A glutamate projects from a loop of the target, a HicB family protein, with a helix on one side and glycine-containing strands on the other. The starting nanobody is modelled with aromatic side chains resting against it.

Target sequence: MDSYLARFQPDGDGYLVTFPDIPEAITGGRTLSEALANAQDGLEVALLTYAGDGRPLPTPSPRPAEGGSFRRISVPAAIVAKLAFIDAFRASGMTQVALAAKLGKGETEVRRMLDPYHKTKLPTIEAGLRALGKRLVVRVEEAA

Starting nanobody: EVQLVESGGGLVQAGGSLRLSCVASGIISSDSAMAWYRQPPGNERDWVATIVRSYTVYADSVKGRFTVSRDNAKNTLYLQMNSLEPEDTATYYCWDQDNFIWGQGTLVTVSS

In silico complex, binder last:
Amino acid sequence: MDSYLARFQPDGDGYLVTFPDIPEAITGGRTLSEALANAQDGLEVALLTYAGDGRPLPTPSPRPAEGGSFRRISVPAAIVAKLAFIDAFRASGMTQVALAAKLGKGETEVRRMLDPYHKTKLPTIEAGLRALGKRLVVRVEEAA
Amino acid sequence: EVQLVESGGGLVQAGGSLRLSCVASGIISSDSAMAWYRQPPGNERDWVATIVRSYTVYADSVKGRFTVSRDNAKNTLYLQMNSLEPEDTATYYCWDQDNFIWGQGTLVTVSS
Repeated sequence: MDSYLARFQPDGDGYLVTFPDIPEAITGGRTLSEALANAQDGLEVALLTYAGDGRPLPTPSPRPAEGGSFRRISVPAAIVAKLAFIDAFRASGMTQVALAAKLGKGETEVRRMLDPYHKTKLPTIEAGLRALGKRLVVRVEEAA
Repeated sequence: EVQLVESGGGLVQAGGSLRLSCVASGIISSDSAMAWYRQPPGNERDWVATIVRSYTVYADSVKGRFTVSRDNAKNTLYLQMNSLEPEDTATYYCWDQDNFIWGQGTLVTVSS
């Protein structure tokens, strides 16, 4: 879950941007560059809000729907890692107290790790995932 | 934390006009993406218009009739609705895309 389809439709001199998998994320821009930046910001906010509301993240469509101009918008790696940790914790059935004990951390620190809106450093996310029996794998690919 | 309160709904005859307001509590950046949605009776919530900074986009069904704008000094989003049609009857919701927060809605009824 590291990218989502965005539909870029002409709208006067600019673009209307919609996400088929995220109906709430509608944006646009006067130029393609502006529309892309706004799409990135909208996607990030939408995913963090789903997590904050305890809602399952929308499943990314693997291929474009019929017609239109589509681009895949990447989720920033830091956000992917954070969301993966929160998801693993919620699926584990572990309590925050138990995770705090396992990590040797205070409960307030674990609460921050689980807060979608709190920026958690990558080593801390890795430690959290490891305590949940998960291993974080990072790949670097050509940007196209 | 941000809360959104819509107002300005009511009963209006076809061809008439209404202006909806959405007042945000707390501080909202002038760069915030904000939107109007509507839910007709017995139907799903439909997108109406979005404003991102100064750029606006509209659903085809309202282009040329509706105008979204905002007054950042008052933390207020507006929807000017002209040439209203009975099909515009719905509960109208304000949406803060950046904080993913809905207002409670204001009802607009357009009579023929």

All structures and effects on binding here are computed predictions, not measurements. Numbering runs sequentially along each chain, without an antibody scheme.

The glutamate is target E24, contacted by W95 and F100 of the binder's CDR3. In CDR2, Y55 lies over the target's strands and S54 hydrogen-bonds to target R30. Framework W47 covers target L16 and I26, and K63 forms a salt bridge with target D11. All mutations are in the binder.

## Round 1: V57A

With V57A in CDR2, the binder plausibly binds better, by prediction, than the starting design. Valine sits against target D11 and L16, which alanine only grazes. Nearby, binder Y55 gains contact with target Y15 and trades a backbone hydrogen bond to D11 for one to L16. The smaller side chain may let the loop settle differently. V57A is carried forward.

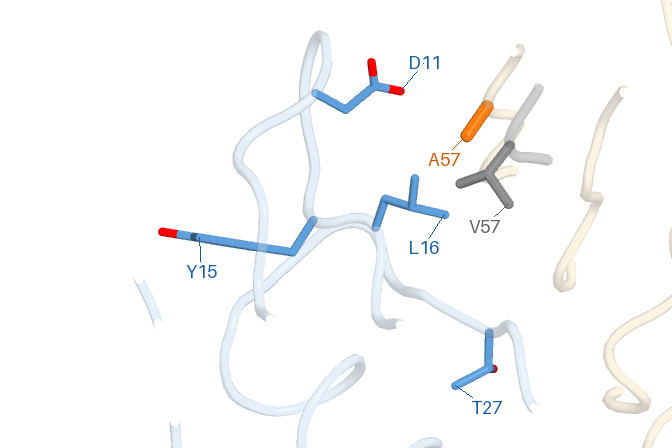
V57A near target D11, Y15 and L16, with the old side chain gray, the new one orange and target residues blue. The close-ups each come from a single predicted structure, whose polar contacts are dashed; the text counts only contacts that most of the models share.

## Round 2: S54T, Y55P, F100H

Taken together, S54T, Y55P and F100H are predicted to bind far less tightly than the best design so far. The complex cannot be modelled with confidence. The mutations alter the hydrogen-bonding partner of target R30, the ring on the strands and the ring against the helix, so their effects cannot be separated.

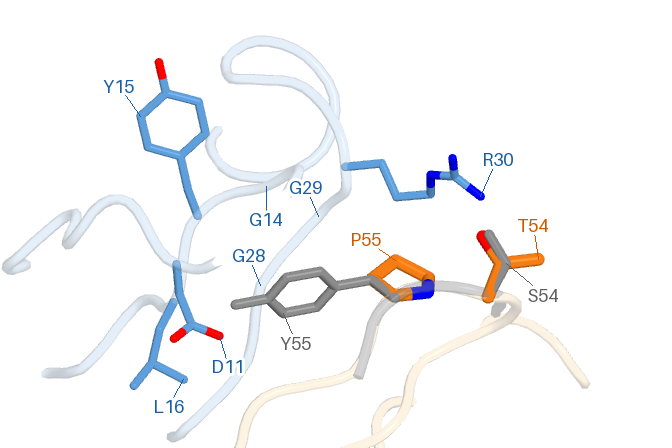
Y55P and S54T laid onto the earlier pose, near target D11, Y15 and R30.

## Round 3: F100Y

Versus the best design so far, F100Y is predicted to be a much stronger binder. Phenylalanine lies against target E24, A46, T49 and Y50. Tyrosine keeps most of this, exchanges Y50 for V45 and hydrogen-bonds to E24. Its hydroxyl likely gives the carboxylate a partner while the ring still covers the helix. F100Y is kept.

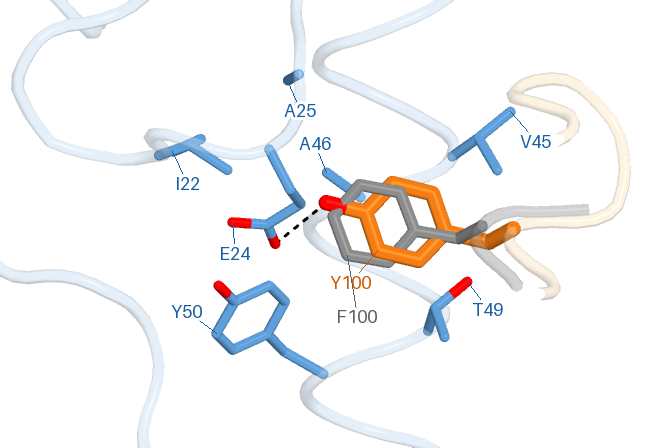
F100Y beside target E24, V45, A46, T49 and Y50.

## Round 4: Q97Y

For Q97Y in CDR3, the computed strength of binding shrinks sharply. Glutamine rests on target G42, whereas the tyrosine variant has no reliable placement. A glycine lets a partner come close to the helix backbone, and a rigid ring may not fit that narrow space.

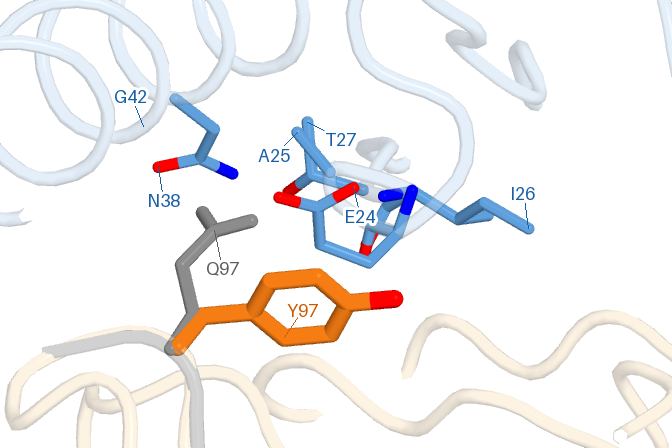
Q97Y laid onto the earlier pose, near target I26, N38 and G42.

## Round 5: Y55R

Set against the best design so far, Y55R has far inferior predicted binding. Tyrosine covers target G14, Y15, G28, G29 and R30, and hydrogen-bonds to D11 and the backbone of Y15 and L16. With arginine, the binder docks differently and this position touches only L16. A flexible, charged chain seems a poor substitute for a flat ring on these glycines.

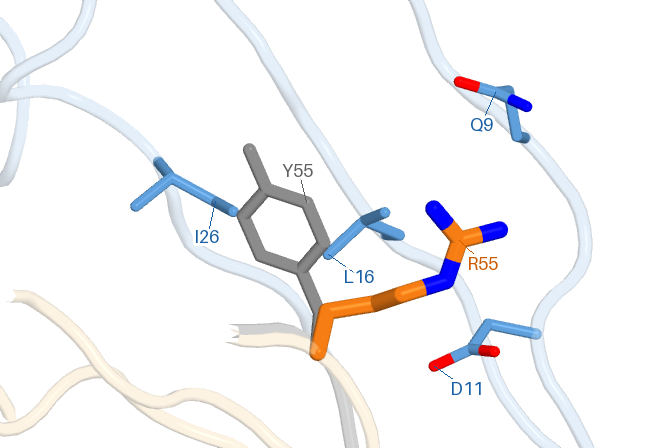
Y55R near target Q9, D11, L16 and I26, with the old binder laid onto the new pose.

## Round 6: A33L, Y55H, D98E

With A33L, Y55H and D98E in place, the binder is expected to bind far worse. No dependable complex emerges. Beforehand, A33 in CDR1 only brushes target I26 and T27, and D98 in CDR3 brushes V45. Shrinking the ring at 55 is a plausible cause, but enlarging the other side chains could also matter.

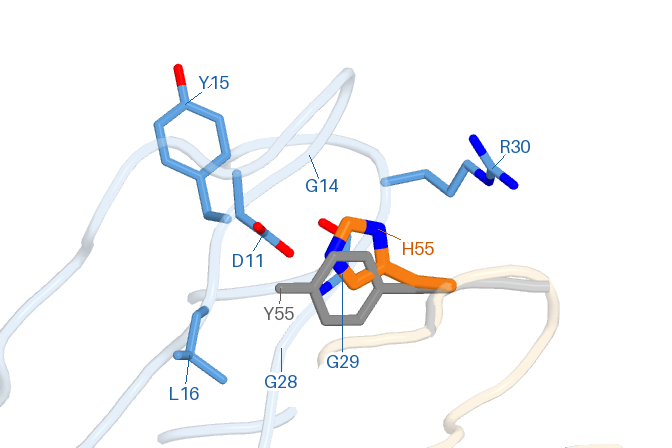
Y55H laid onto the earlier pose, near target G14, Y15, G28 and G29.

## Round 7: Y55S, Q97Y, Y100W

The Y55S, Q97Y, Y100W variant may well bind far less tightly, according to the prediction. Its docking is uncertain. Serine removes the ring from the strands, and tryptophan replaces the tyrosine bonded to target E24. Q97Y is already costly alone, so this round says little about the other mutations.

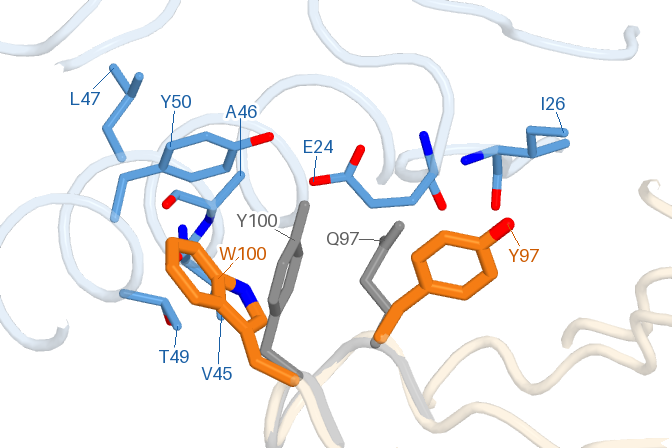
Y100W and Q97Y laid onto the earlier pose, near target E24, I26, A46 and Y50.

## Round 8: Y100L

Versus the best design so far, Y100L is probably a far weaker binder in the model. No clear binding mode is found. Leucine cannot hydrogen-bond to target E24, but neither can the original phenylalanine, which does dock. Losing the broad ring against V45, A46 and T49 therefore seems to matter too.

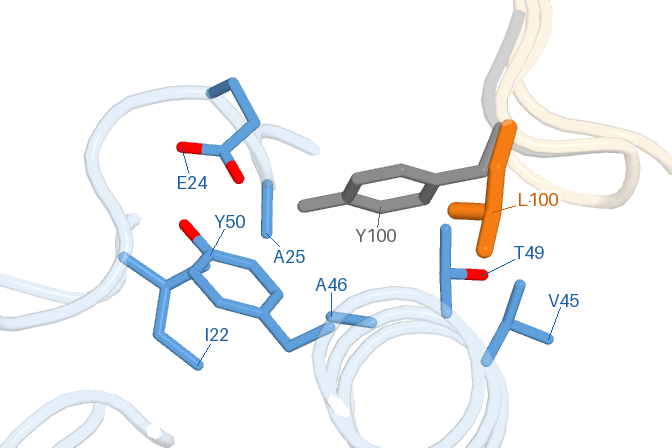
Y100L laid onto the earlier pose, near target E24, V45, A46 and T49.

## Round 9: R53Y, Y55R, A57M

For R53Y, Y55R and A57M together, predicted binding falls steeply. The binder finds no settled position. R53 has no lasting target contact to lose, and methionine adds bulk near target D11 and L16. Y55R, damaging alone, could account for the result.

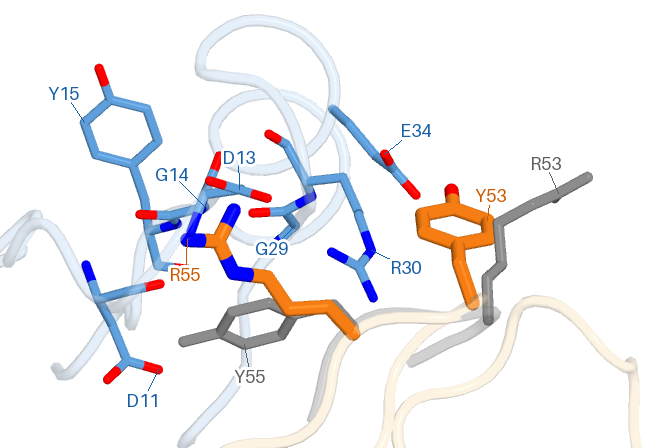
Y55R and R53Y laid onto the earlier pose, near target D11, Y15, R30 and E34.

## Round 10: Q97R

Set against the best design so far, Q97R shows inferior computed binding. Arginine keeps the contact with target G42 and adds a hydrogen bond to the N38 backbone, so the contacts do not explain the decline. Its flexibility may be why it costs less than tyrosine here.

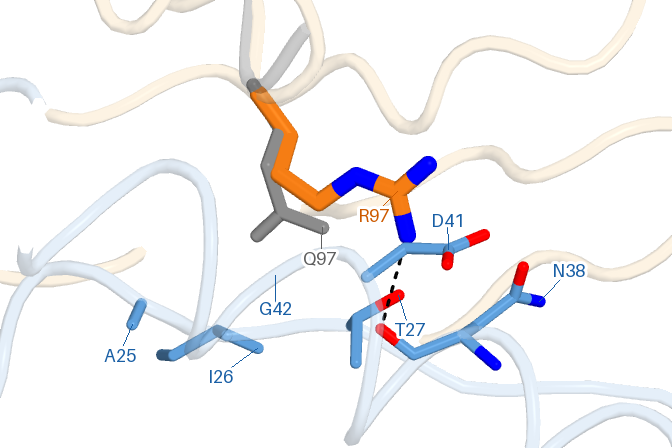
Q97R near target I26, N38, D41 and G42.

## Round 11: Y100H

With Y100H in place, the binder is predicted to bind far worse. Histidine leaves target E24 and the adjoining helix and touches Y117 instead. A salt bridge regained between binder K63 and target D11 does not compensate. The smaller, more polar ring seems ill suited to the helix's largely nonpolar face.

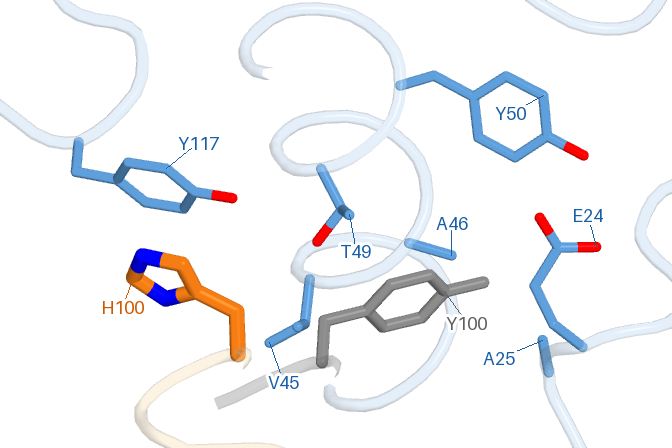
Y100H with target E24, A46, T49 and Y117.

## Round 12: Y55I

Taken alone, Y55I is expected to bind far less tightly than the best design so far. The model cannot place the binder reliably. Isoleucine is hydrophobic but branched, and probably cannot lie across target G14, G28 and G29 as a ring does.

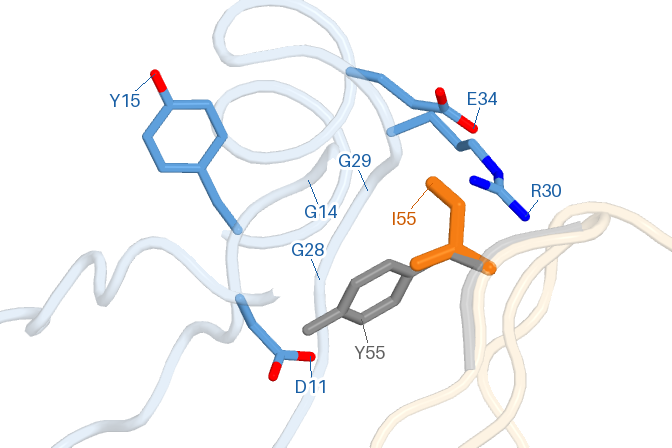
Y55I laid onto the earlier pose, near target G14, Y15, G28 and G29.

## Round 13: R53F, Y55D, W95I

The R53F, Y55D, W95I variant is predicted to be a much weaker binder. It yields no convincing complex. Aspartate would put a negative charge near target D11, isoleucine removes an indole from E24, and position 53 loses its charge. Any of these could contribute.

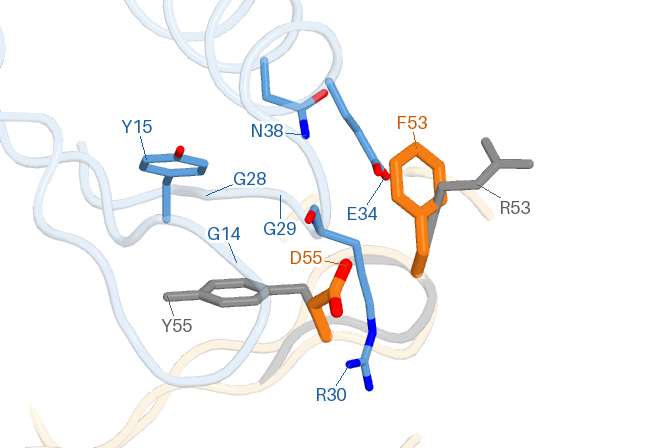
Y55D and R53F laid onto the earlier pose, near target G28, G29, R30 and E34.

## Round 14: V52I

For V52I in CDR2, modelled binding shrinks greatly. Valine lightly touches target T27, G28 and N38, while isoleucine presses on N38 alone. The extra carbon may hold the loop off the strand, though the contacts hardly explain so large a drop.

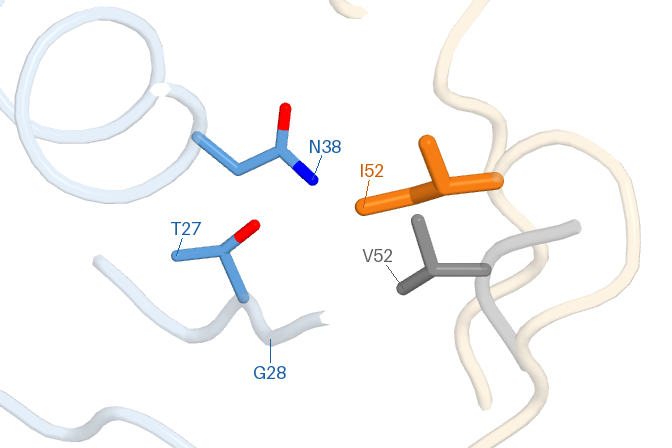
V52I beside target T27, G28 and N38.

## Round 15: Y100S

Set against the best design so far, Y100S is far inferior in predicted binding. Its placement is unresolved. Serine keeps a hydroxyl but is probably too short to reach target E24 or cover the helix.

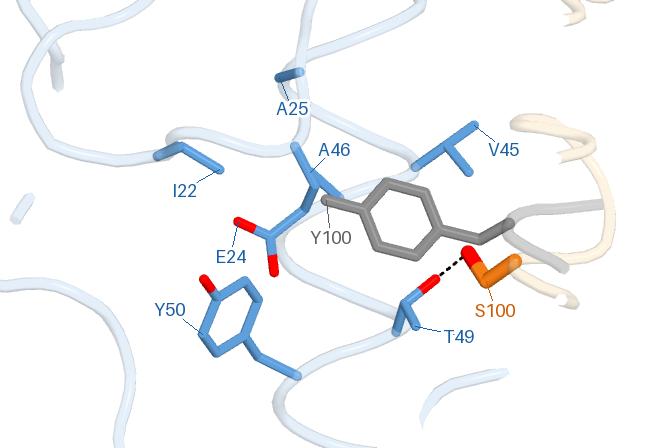
Y100S near target E24, V45, A46 and T49.

## Round 16: R53N

With R53N in CDR2, the binder plausibly binds far worse, as computed. No trustworthy pose results, yet R53 makes no persistent target contact, so the contacts offer no explanation. The arginine might support the loop's shape or attract this acidic surface from a distance.

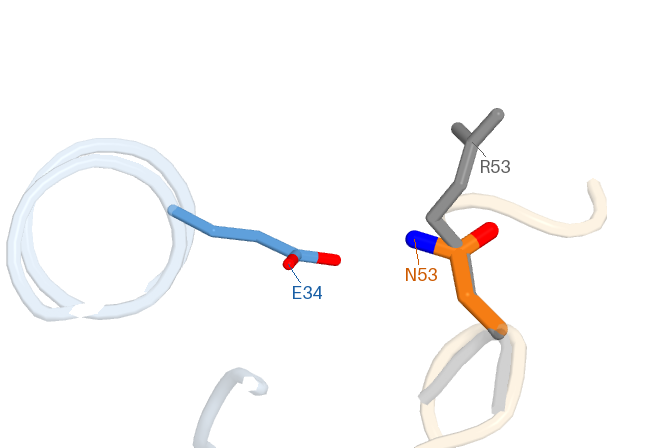
R53N laid onto the earlier pose, near target E34.

## Round 17: M34L, T50V, Y55F

Taken together, M34L, T50V and Y55F are predicted to bind more tightly than the best design so far. Position 34 in CDR1 stays clear of the target. In CDR2, valine settles on target I26, which threonine only skims, giving it a nonpolar partner. F55 loses tyrosine's hydrogen bonds and R30 contact but lies on target D11, G14, Y15, L16, G28 and G29, suggesting that the ring matters more than the hydroxyl. Binder Y37 also gains contact with target E24 and I26, and binder V52 with G28. All three mutations are kept, and none can take sole credit.

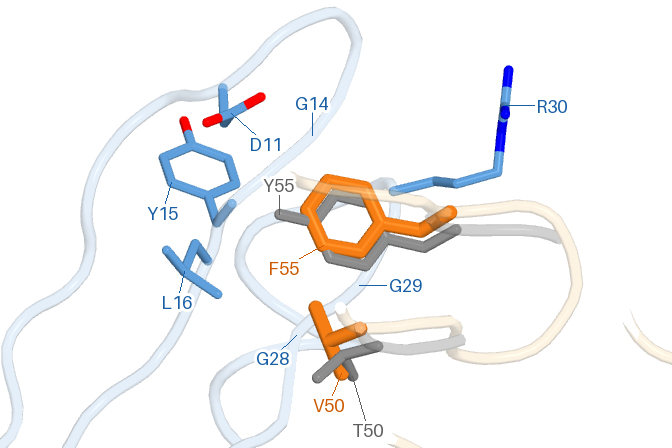
Y55F and T50V near target D11, Y15, L16, G28 and G29.

## What the predictions favor

The best design overall carries M34L, T50V, Y55F, V57A and F100Y. Its interface is modelled confidently, and its predicted binding is far better than at the start.

Final nanobody: EVQLVESGGGLVQAGGSLRLSCVASGIISSDSALAWYRQPPGNERDWVAVIVRSFTAYADSVKGRFTVSRDNAKNTLYLQMNSLEPEDTATYYCWDQDNYIWGQGTLVTVSS

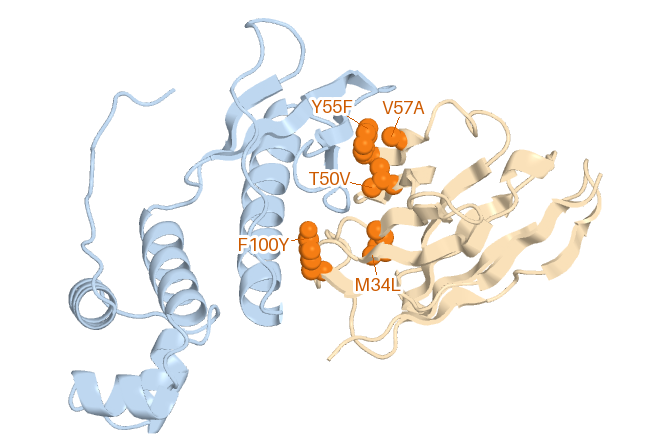
The final complex, with the target pale blue, the binder pale orange and the mutated side chains as orange spheres.

The predictions favor an aromatic ring at each end of the site. Binder position 100 prefers tyrosine, which covers the target's helix and hydrogen-bonds to E24. Position 55 suits phenylalanine or tyrosine, lying over the strand glycines.

Between them, binder Y37, W95 and W102 surround target E24, W47 and V50 cover I26, and Q97 hydrogen-bonds to the backbone of I26 and G42. Binder S54 and K63 pair with target R30 and D11.

The predictions also favor keeping side chains small at binder positions 52 and 57, and retaining R53 despite its lack of contacts. They argue against arginine or isoleucine at 55, tyrosine or arginine at 97, and leucine, histidine or serine at 100.